# Interface variants of a minibinder against MntR

The target was the transcriptional regulator MntR from Pseudomonadota.

Target sequence: MTKNEEVLSSNLACFKKKTNNLQGFIQVRAAHRRELIDDYIELIADLIQERGEARQVDLALRLGVTQPTVAKMLKKLIASSLIKHKRYCGVSLTKQGRQLAYENHIRHKIVKTFLIDLGINKKIAQRDAEGIEHHVSNETLLAFIQFSKRFNK

Starting binder sequence: SEEEEKEVDKTIAEIKKLVDEGKGDEAAEKLEEALKKGDRFVKLMLLYKIYELKEANAGSDYKSSVYAELLMMVMKSL

All complexes were modeled, and all binding outcomes were predicted from them rather than measured.

## Step 1. Glu55Asp/Lys76Trp

In the Glu55Asp/Lys76Trp variant, the predicted hold on the target was weaker than in the starting design, which remained the running best. Binder Glu55, in helix 3, had formed a salt bridge with target Lys109, and binder Lys76, in helix 4, had rested against target Leu142. The variant could not be placed reliably, and the two effects could not be separated.

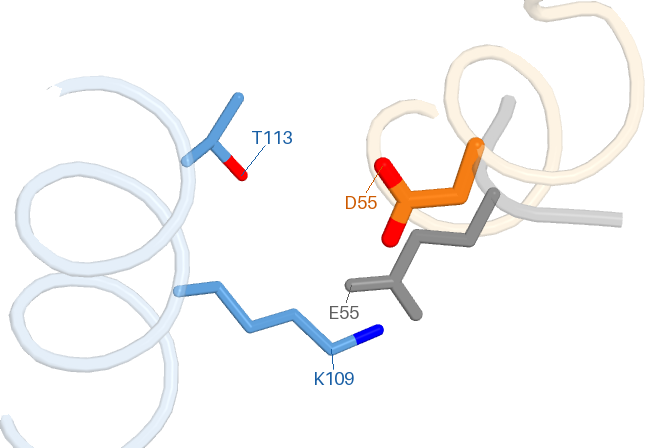
Glu55Asp near target Lys109 and Thr113, with the old side chain in gray, the new one in orange and target residues in blue. The close-ups each come from a single predicted structure, whose polar contacts are dashed; the description keeps to bonds found in a majority of the models.

## Step 2. Asp39Glu/Glu55Gln

The modeled grip of the Asp39Glu/Glu55Gln variant loosened. Binder loop residue Asp39 had paired with target Lys95, and binder Glu55 with target Lys109. Lengthening one acid or neutralizing the other may have disturbed these salt bridges, but the complex was too uncertain to tell.

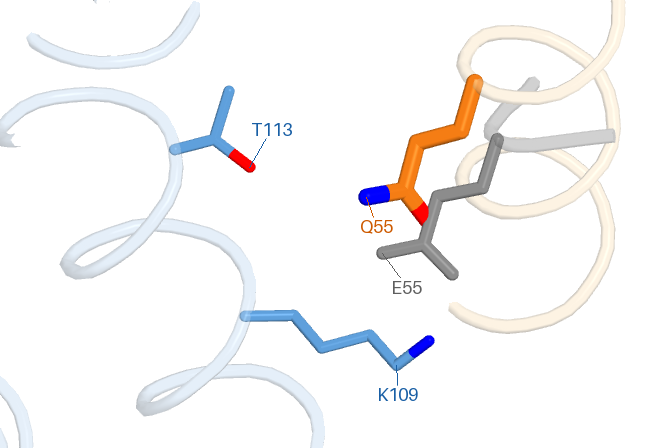
Glu55Gln beside target Lys109 and Thr113.

## Step 3. Tyr51Asn

Modeling suggested that, upon Tyr51Asn, the binder lost affinity for the target. The tyrosine, in helix 3, had lain against target Lys109 and Ile110. No dependable binding mode emerged, but a short, polar asparagine would probably cover these aliphatic surfaces less well.

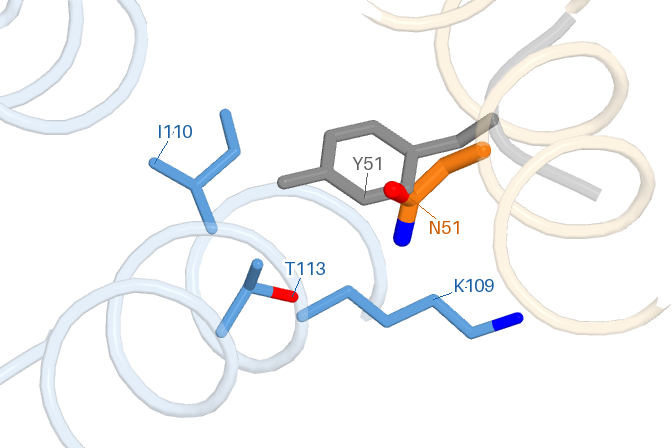
Tyr51Asn with target Lys109, Ile110 and Thr113.

## Step 4. Glu5Gln/Phe41Asp

Glu5Gln/Phe41Asp, when compared with the running best, produced looser predicted binding. Binder Glu5, in helix 1, had formed a salt bridge with target Arg98, while binder Phe41, in helix 3, had nestled among target Lys95, Arg98, Gln99 and Tyr102. Losing either the charge or the ring could have been responsible, and the new contacts were unresolved.

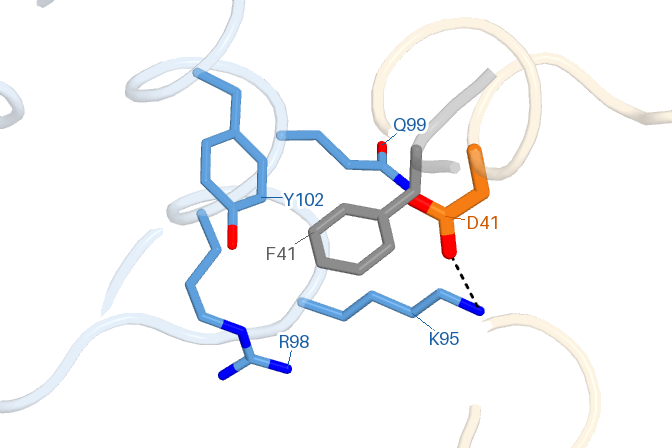
Phe41Asp among target Lys95, Arg98, Gln99 and Tyr102.

## Step 5. Phe41Trp

The Phe41Trp variant was expected to bind less avidly than the running best. Tryptophan kept an aromatic ring at this position, yet the binder had no well-defined placement. The larger indole may have been a poor fit for the space between target Lys95 and Tyr102.

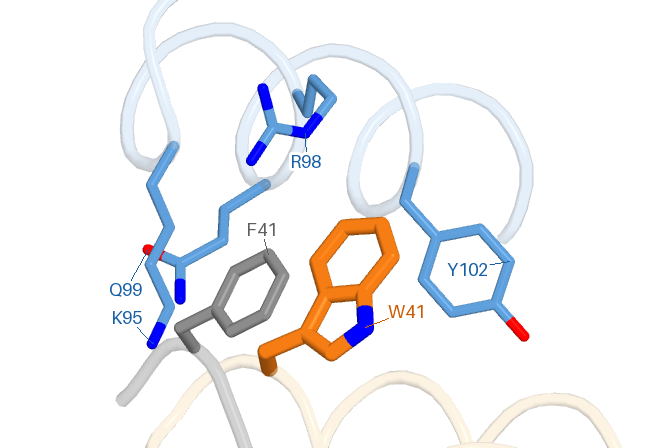
Phe41Trp among target Lys95, Arg98, Gln99 and Tyr102.

## Step 6. Glu55Asp

The Glu55Asp variant was set against the running best, and its computed binding was about the same, so the edit was not kept. The shorter acid still reached target Lys109, although binder Tyr48 lost contact with that lysine. This tolerance suggested that the loss in step 1 involved Lys76Trp, alone or in combination.

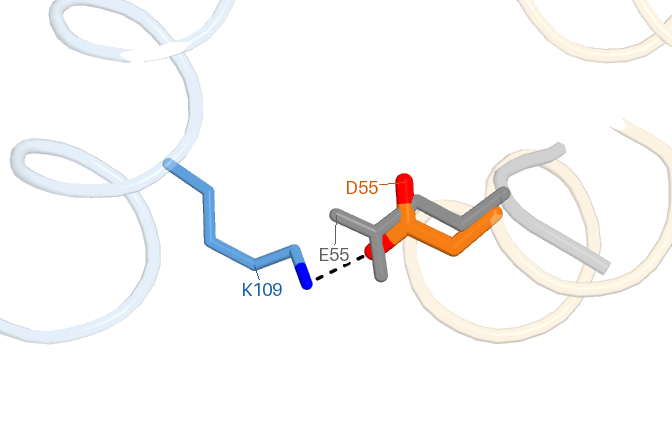
Glu55Asp beside target Lys109.

## Step 7. Phe41Tyr

In the Phe41Tyr variant, the binder's predicted hold was weaker. The edit added only a hydroxyl to the ring that had met target Lys95, Arg98, Gln99 and Tyr102. That group may have been crowded or costly to bury, although no trustworthy complex was available to show it.

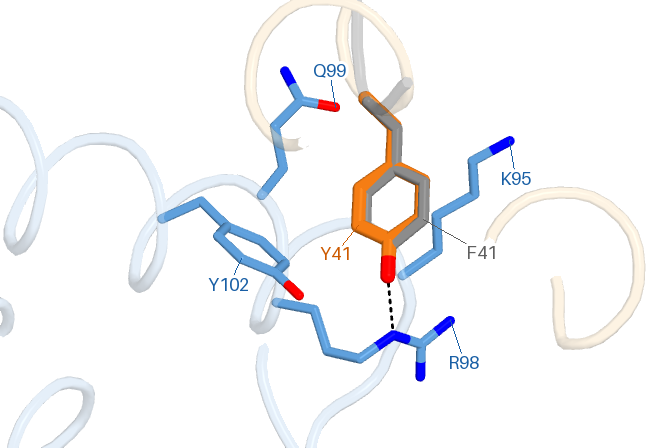
Phe41Tyr among target Lys95, Arg98, Gln99 and Tyr102.

## Step 8. Asp39Pro/Tyr51Met

The computed grip of the Asp39Pro/Tyr51Met variant loosened. Proline removed the loop charge that had paired with target Lys95 and would restrict the backbone. Methionine replaced the ring that had covered target Lys109 and Ile110 with a flexible chain. The binder's position became uncertain, and either edit could have contributed.

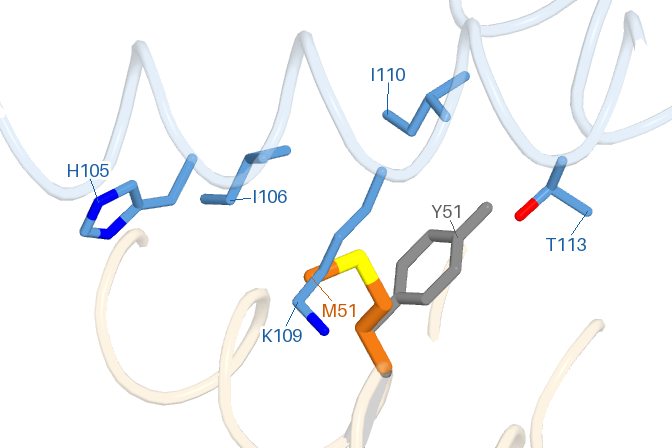
Tyr51Met, with the variant superimposed on the earlier design's pose, near target His105, Ile106, Lys109, Ile110 and Thr113.

## Step 9. Met45Trp/Tyr51Met

Modeling suggested that, upon Met45Trp/Tyr51Met, the binder lost affinity. Binder Met45, in helix 3, had leaned on target Tyr102, where tryptophan may have been too bulky. No reliable contacts could be read, but the result was also consistent with a need for the binder's Tyr51 ring, as in steps 3 and 8.

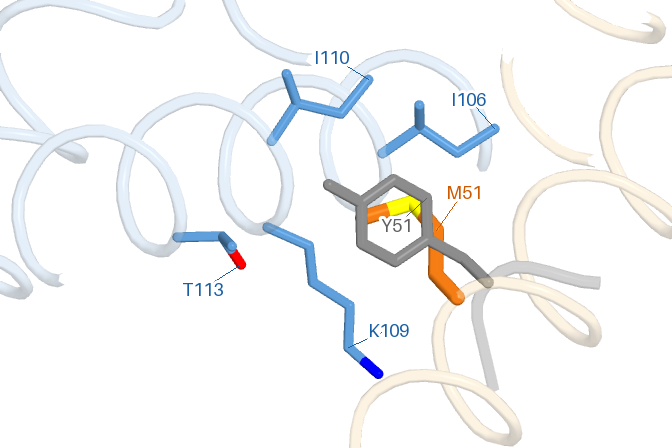
Tyr51Met with target Ile106, Lys109, Ile110 and Thr113.

## Step 10. Arg40His

Arg40His, when compared with the running best, produced looser modeled binding. The arginine, at the start of helix 3, had lain along target Gln99 and formed a salt bridge with target Glu103. Histidine, shorter and mostly neutral, probably could not replace that pairing, though its own contacts remained undetermined.

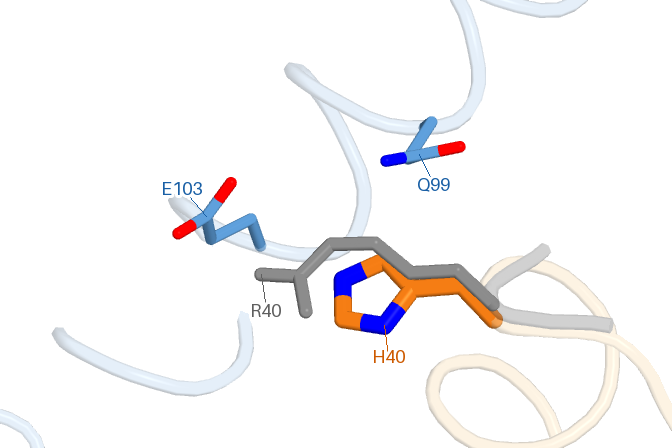
Arg40His beside target Gln99 and Glu103.

## Step 11. Glu55Trp

The Glu55Trp variant was predicted to bind less avidly than the running best. A bulky, neutral ring replaced the acidic partner of target Lys109, and no convincing complex resulted. Since aspartate had been tolerated, charge appeared to matter more than exact length, although crowding could not be excluded.

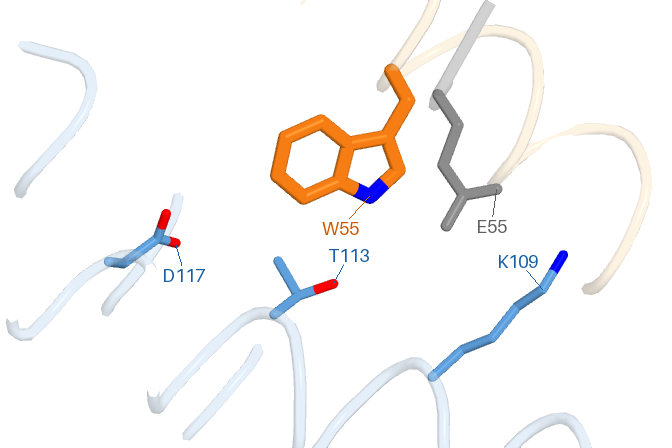
Glu55Trp near target Lys109, Thr113 and Asp117.

## Step 12. Lys54Arg

Set against the running best, the Lys54Arg variant showed essentially indistinguishable predicted binding and was not kept. The lysine, in helix 3, had only grazed target Asn152. Arginine also brushed target Thr113, Ser148 and Lys149 but engaged none firmly, consistent with a peripheral position.

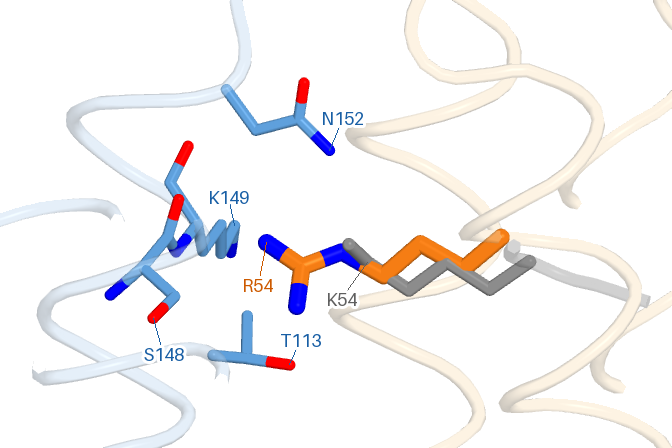
Lys54Arg near target Thr113, Ser148, Lys149 and Asn152.

## Step 13. Glu5Trp/Phe41Gln

In the Glu5Trp/Phe41Gln variant, the modeled hold was weaker, leaving the starting design as the running best. As in step 4, the binder gave up both the acid facing target Arg98 and the phenyl ring beside target Tyr102. Its placement was doubtful, and neither edit could be singled out.

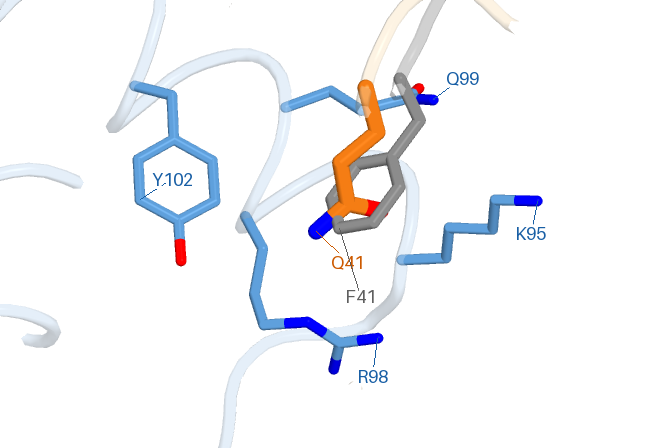
Phe41Gln among target Lys95, Arg98, Gln99 and Tyr102.

## Step 14. Arg40Tyr/Leu44Ser

The predicted grip of the Arg40Tyr/Leu44Ser variant tightened, and it became the running best. Binder Tyr40 lay against target Gln99 and Glu103, with a hydrogen bond to the latter replacing the salt bridge. One turn along helix 3, binder Leu44 had pressed against target Gln99, Glu103 and Ile106, whereas serine only skimmed the surface.

Elsewhere, binder Phe41 gained a backbone hydrogen bond to target Gln99, binder Tyr51 reached target Ile106, and binder Met75 met target Leu141. Binder Tyr48 lost contact with target Ile106 and Lys109. A smaller residue at position 44 may have let the helices settle differently, but neither edit was isolated here.

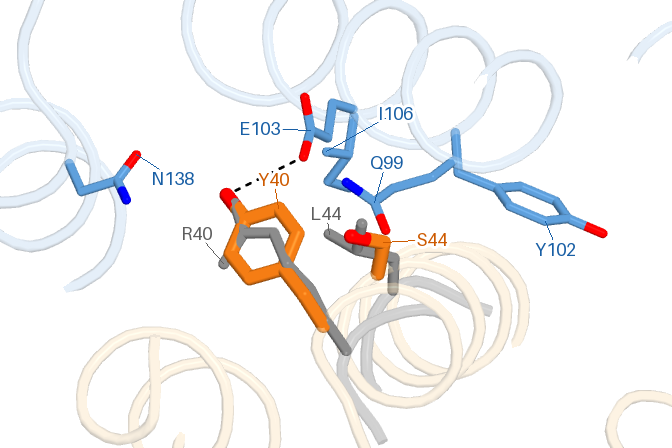
Arg40Tyr/Leu44Ser with target Gln99, Tyr102, Glu103, Ile106 and Asn138.

## Step 15. Ser1Gln/Glu69Asp

Modeling suggested that, upon Ser1Gln/Glu69Asp, the binder gained affinity, and both edits were carried forward. The N-terminal serine had scarcely reached target Lys95 and Arg98, whereas the longer glutamine rested on that lysine. In helix 4, binder Asp69 preserved the salt bridge to target Lys149 but lacked the glutamate's packing against it. The added terminal contact or the shorter acid might have helped, and their shares were unknown.

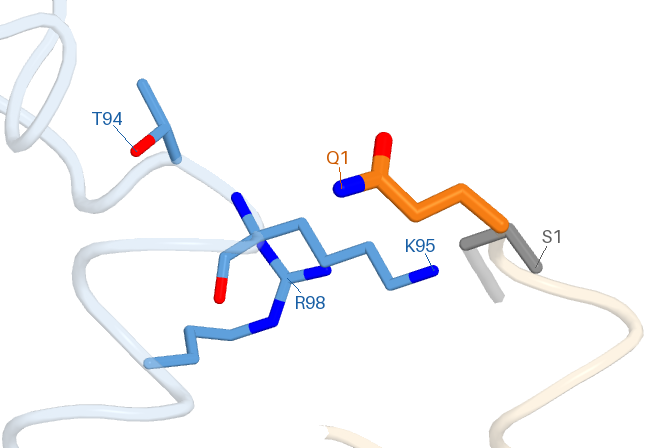
Ser1Gln near target Thr94, Lys95 and Arg98.

## Step 16. Tyr40Arg

Tyr40Arg, when compared with the running best, produced tighter predicted binding and was kept. The restored arginine recovered its salt bridge with target Glu103 while staying against target Gln99. Binder Ser44 now sat against target Gln99 and Tyr102, and binder Tyr48 regained target Ile106, although binder Tyr51 lost target Ile110.

A long cation thus appeared to suit target Glu103 better than tyrosine or histidine. The result also suggested that Leu44Ser had driven the gain in step 14, although it was never tested alone in the starting design.

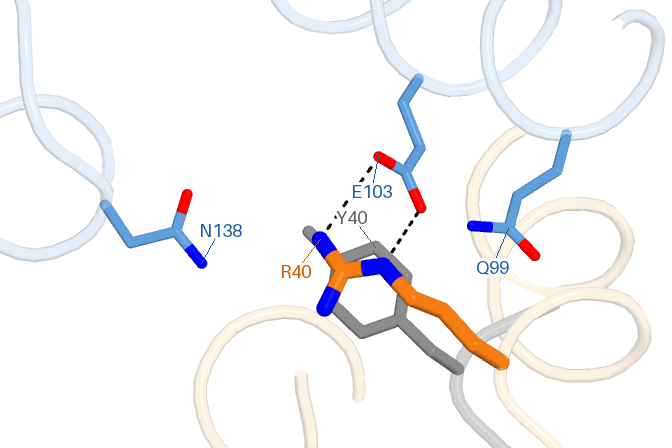
Tyr40Arg with target Gln99, Glu103 and Asn138.

## Step 17. Leu47Val

The Leu47Val variant was expected to bind about as well as the running best and was not adopted. Valine maintained the contact of this helix 3 position with target Ile106, while neighboring binder Tyr48 lost its own. A smaller aliphatic side chain therefore seemed sufficient.

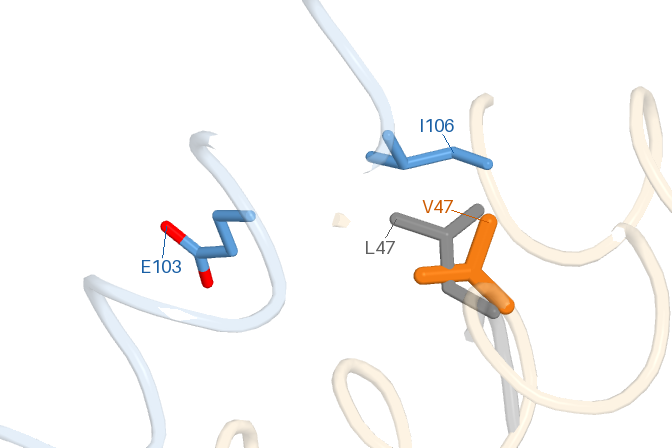
Leu47Val beside target Glu103 and Ile106.

## Step 18. Phe41Leu

The Phe41Leu variant was set against the running best, and its computed binding was inferior, so phenylalanine stayed. Leucine still met target Lys95, Arg98, Gln99 and Tyr102, but the backbone hydrogen bond to the glutamine disappeared. Binder Ser44 exchanged its contact with target Gln99 for a hydrogen bond to target Glu103, binder Tyr51 regained target Ile110, and binder Leu71 left target Ile145. Together with the tryptophan and tyrosine results, this suggested a site matched to a flat, unsubstituted phenyl ring.

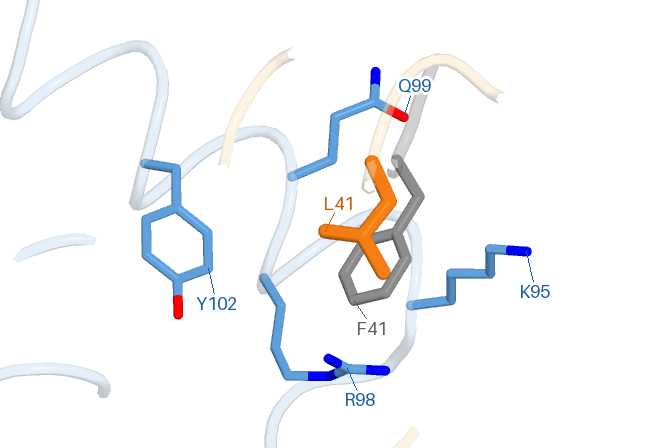
Phe41Leu among target Lys95, Arg98, Gln99 and Tyr102.

## Step 19. Leu47Glu/Met75Ala

In the Leu47Glu/Met75Ala variant, the predicted hold was far weaker, and neither edit was kept. Binder Glu47 still touched target Ile106, placing a charge beside a nonpolar side chain. In helix 4, binder Met75 had spanned target Asn138, Leu141 and Leu142, whereas alanine packed only against the last and made a backbone hydrogen bond to the first.

Binder Ser44 gained a hydrogen bond to target Glu103 but lost its packing against target Gln99 and Tyr102, and binder Tyr48 left target Ile106. Partial burial of the acid, reduced hydrophobic coverage or both could have explained the large loss.

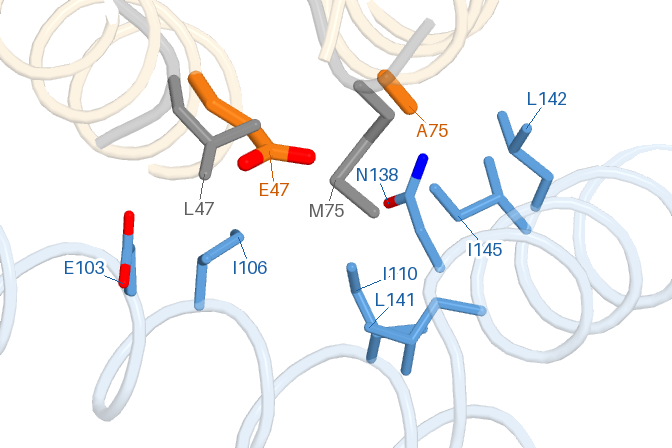
Leu47Glu/Met75Ala with target Glu103, Ile106, Ile110, Asn138, Leu141, Leu142 and Ile145.

## Final design

The overall best was the step 16 variant, which differed from the start by Ser1Gln/Leu44Ser/Glu69Asp. Its predicted binding was far better than that of the starting design, and its interface was modeled with confidence.

Final binder sequence: QEEEEKEVDKTIAEIKKLVDEGKGDEAAEKLEEALKKGDRFVKSMLLYKIYELKEANAGSDYKSSVYADLLMMVMKSL

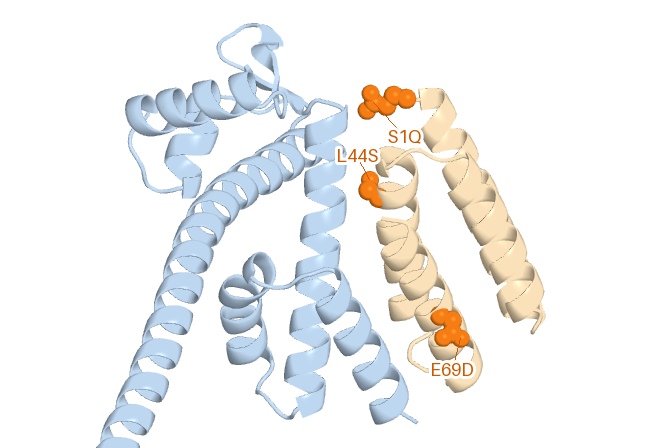
The whole final complex, with the target in pale blue, the binder in pale orange and side chains that differ from the start as orange spheres.

## What the predictions favored

The predictions favored a binder that laid helix 3 along the target helix running from Lys95 to Thr113. Binder position 41 called for phenylalanine, with tryptophan, tyrosine and leucine each faring worse. Tyrosine was preferred at binder position 51, where it finally contacted target Ile106 and Lys109 and hydrogen-bonded to that lysine's backbone and to target Thr113. Between these rings, the best design had a small serine at position 44, with Met45, Leu47 and Tyr48 covering target Tyr102, His105 and Ile106. Valine also served at position 47. On helix 4, binder Leu71, Met72 and Met75 covered a second nonpolar patch at target Leu141, Leu142 and Ile145, although none was tested alone.

Complementary charges surrounded this core. Single edits supported arginine at binder position 40, opposite target Glu103, and either acid at position 55, opposite target Lys109. Binder acids at positions 4 and 39 paired with target Lys95, and those at 5 and 69 with target Arg98 and Lys149, respectively, but their individual worth was not established.

The predictions argued against replacing binder Phe41 or Tyr51 and against removing the charge at positions 40 or 55. Less directly, paired edits cautioned against tryptophan at binder position 76 and against combining an acid at position 47 with a truncated side chain at position 75.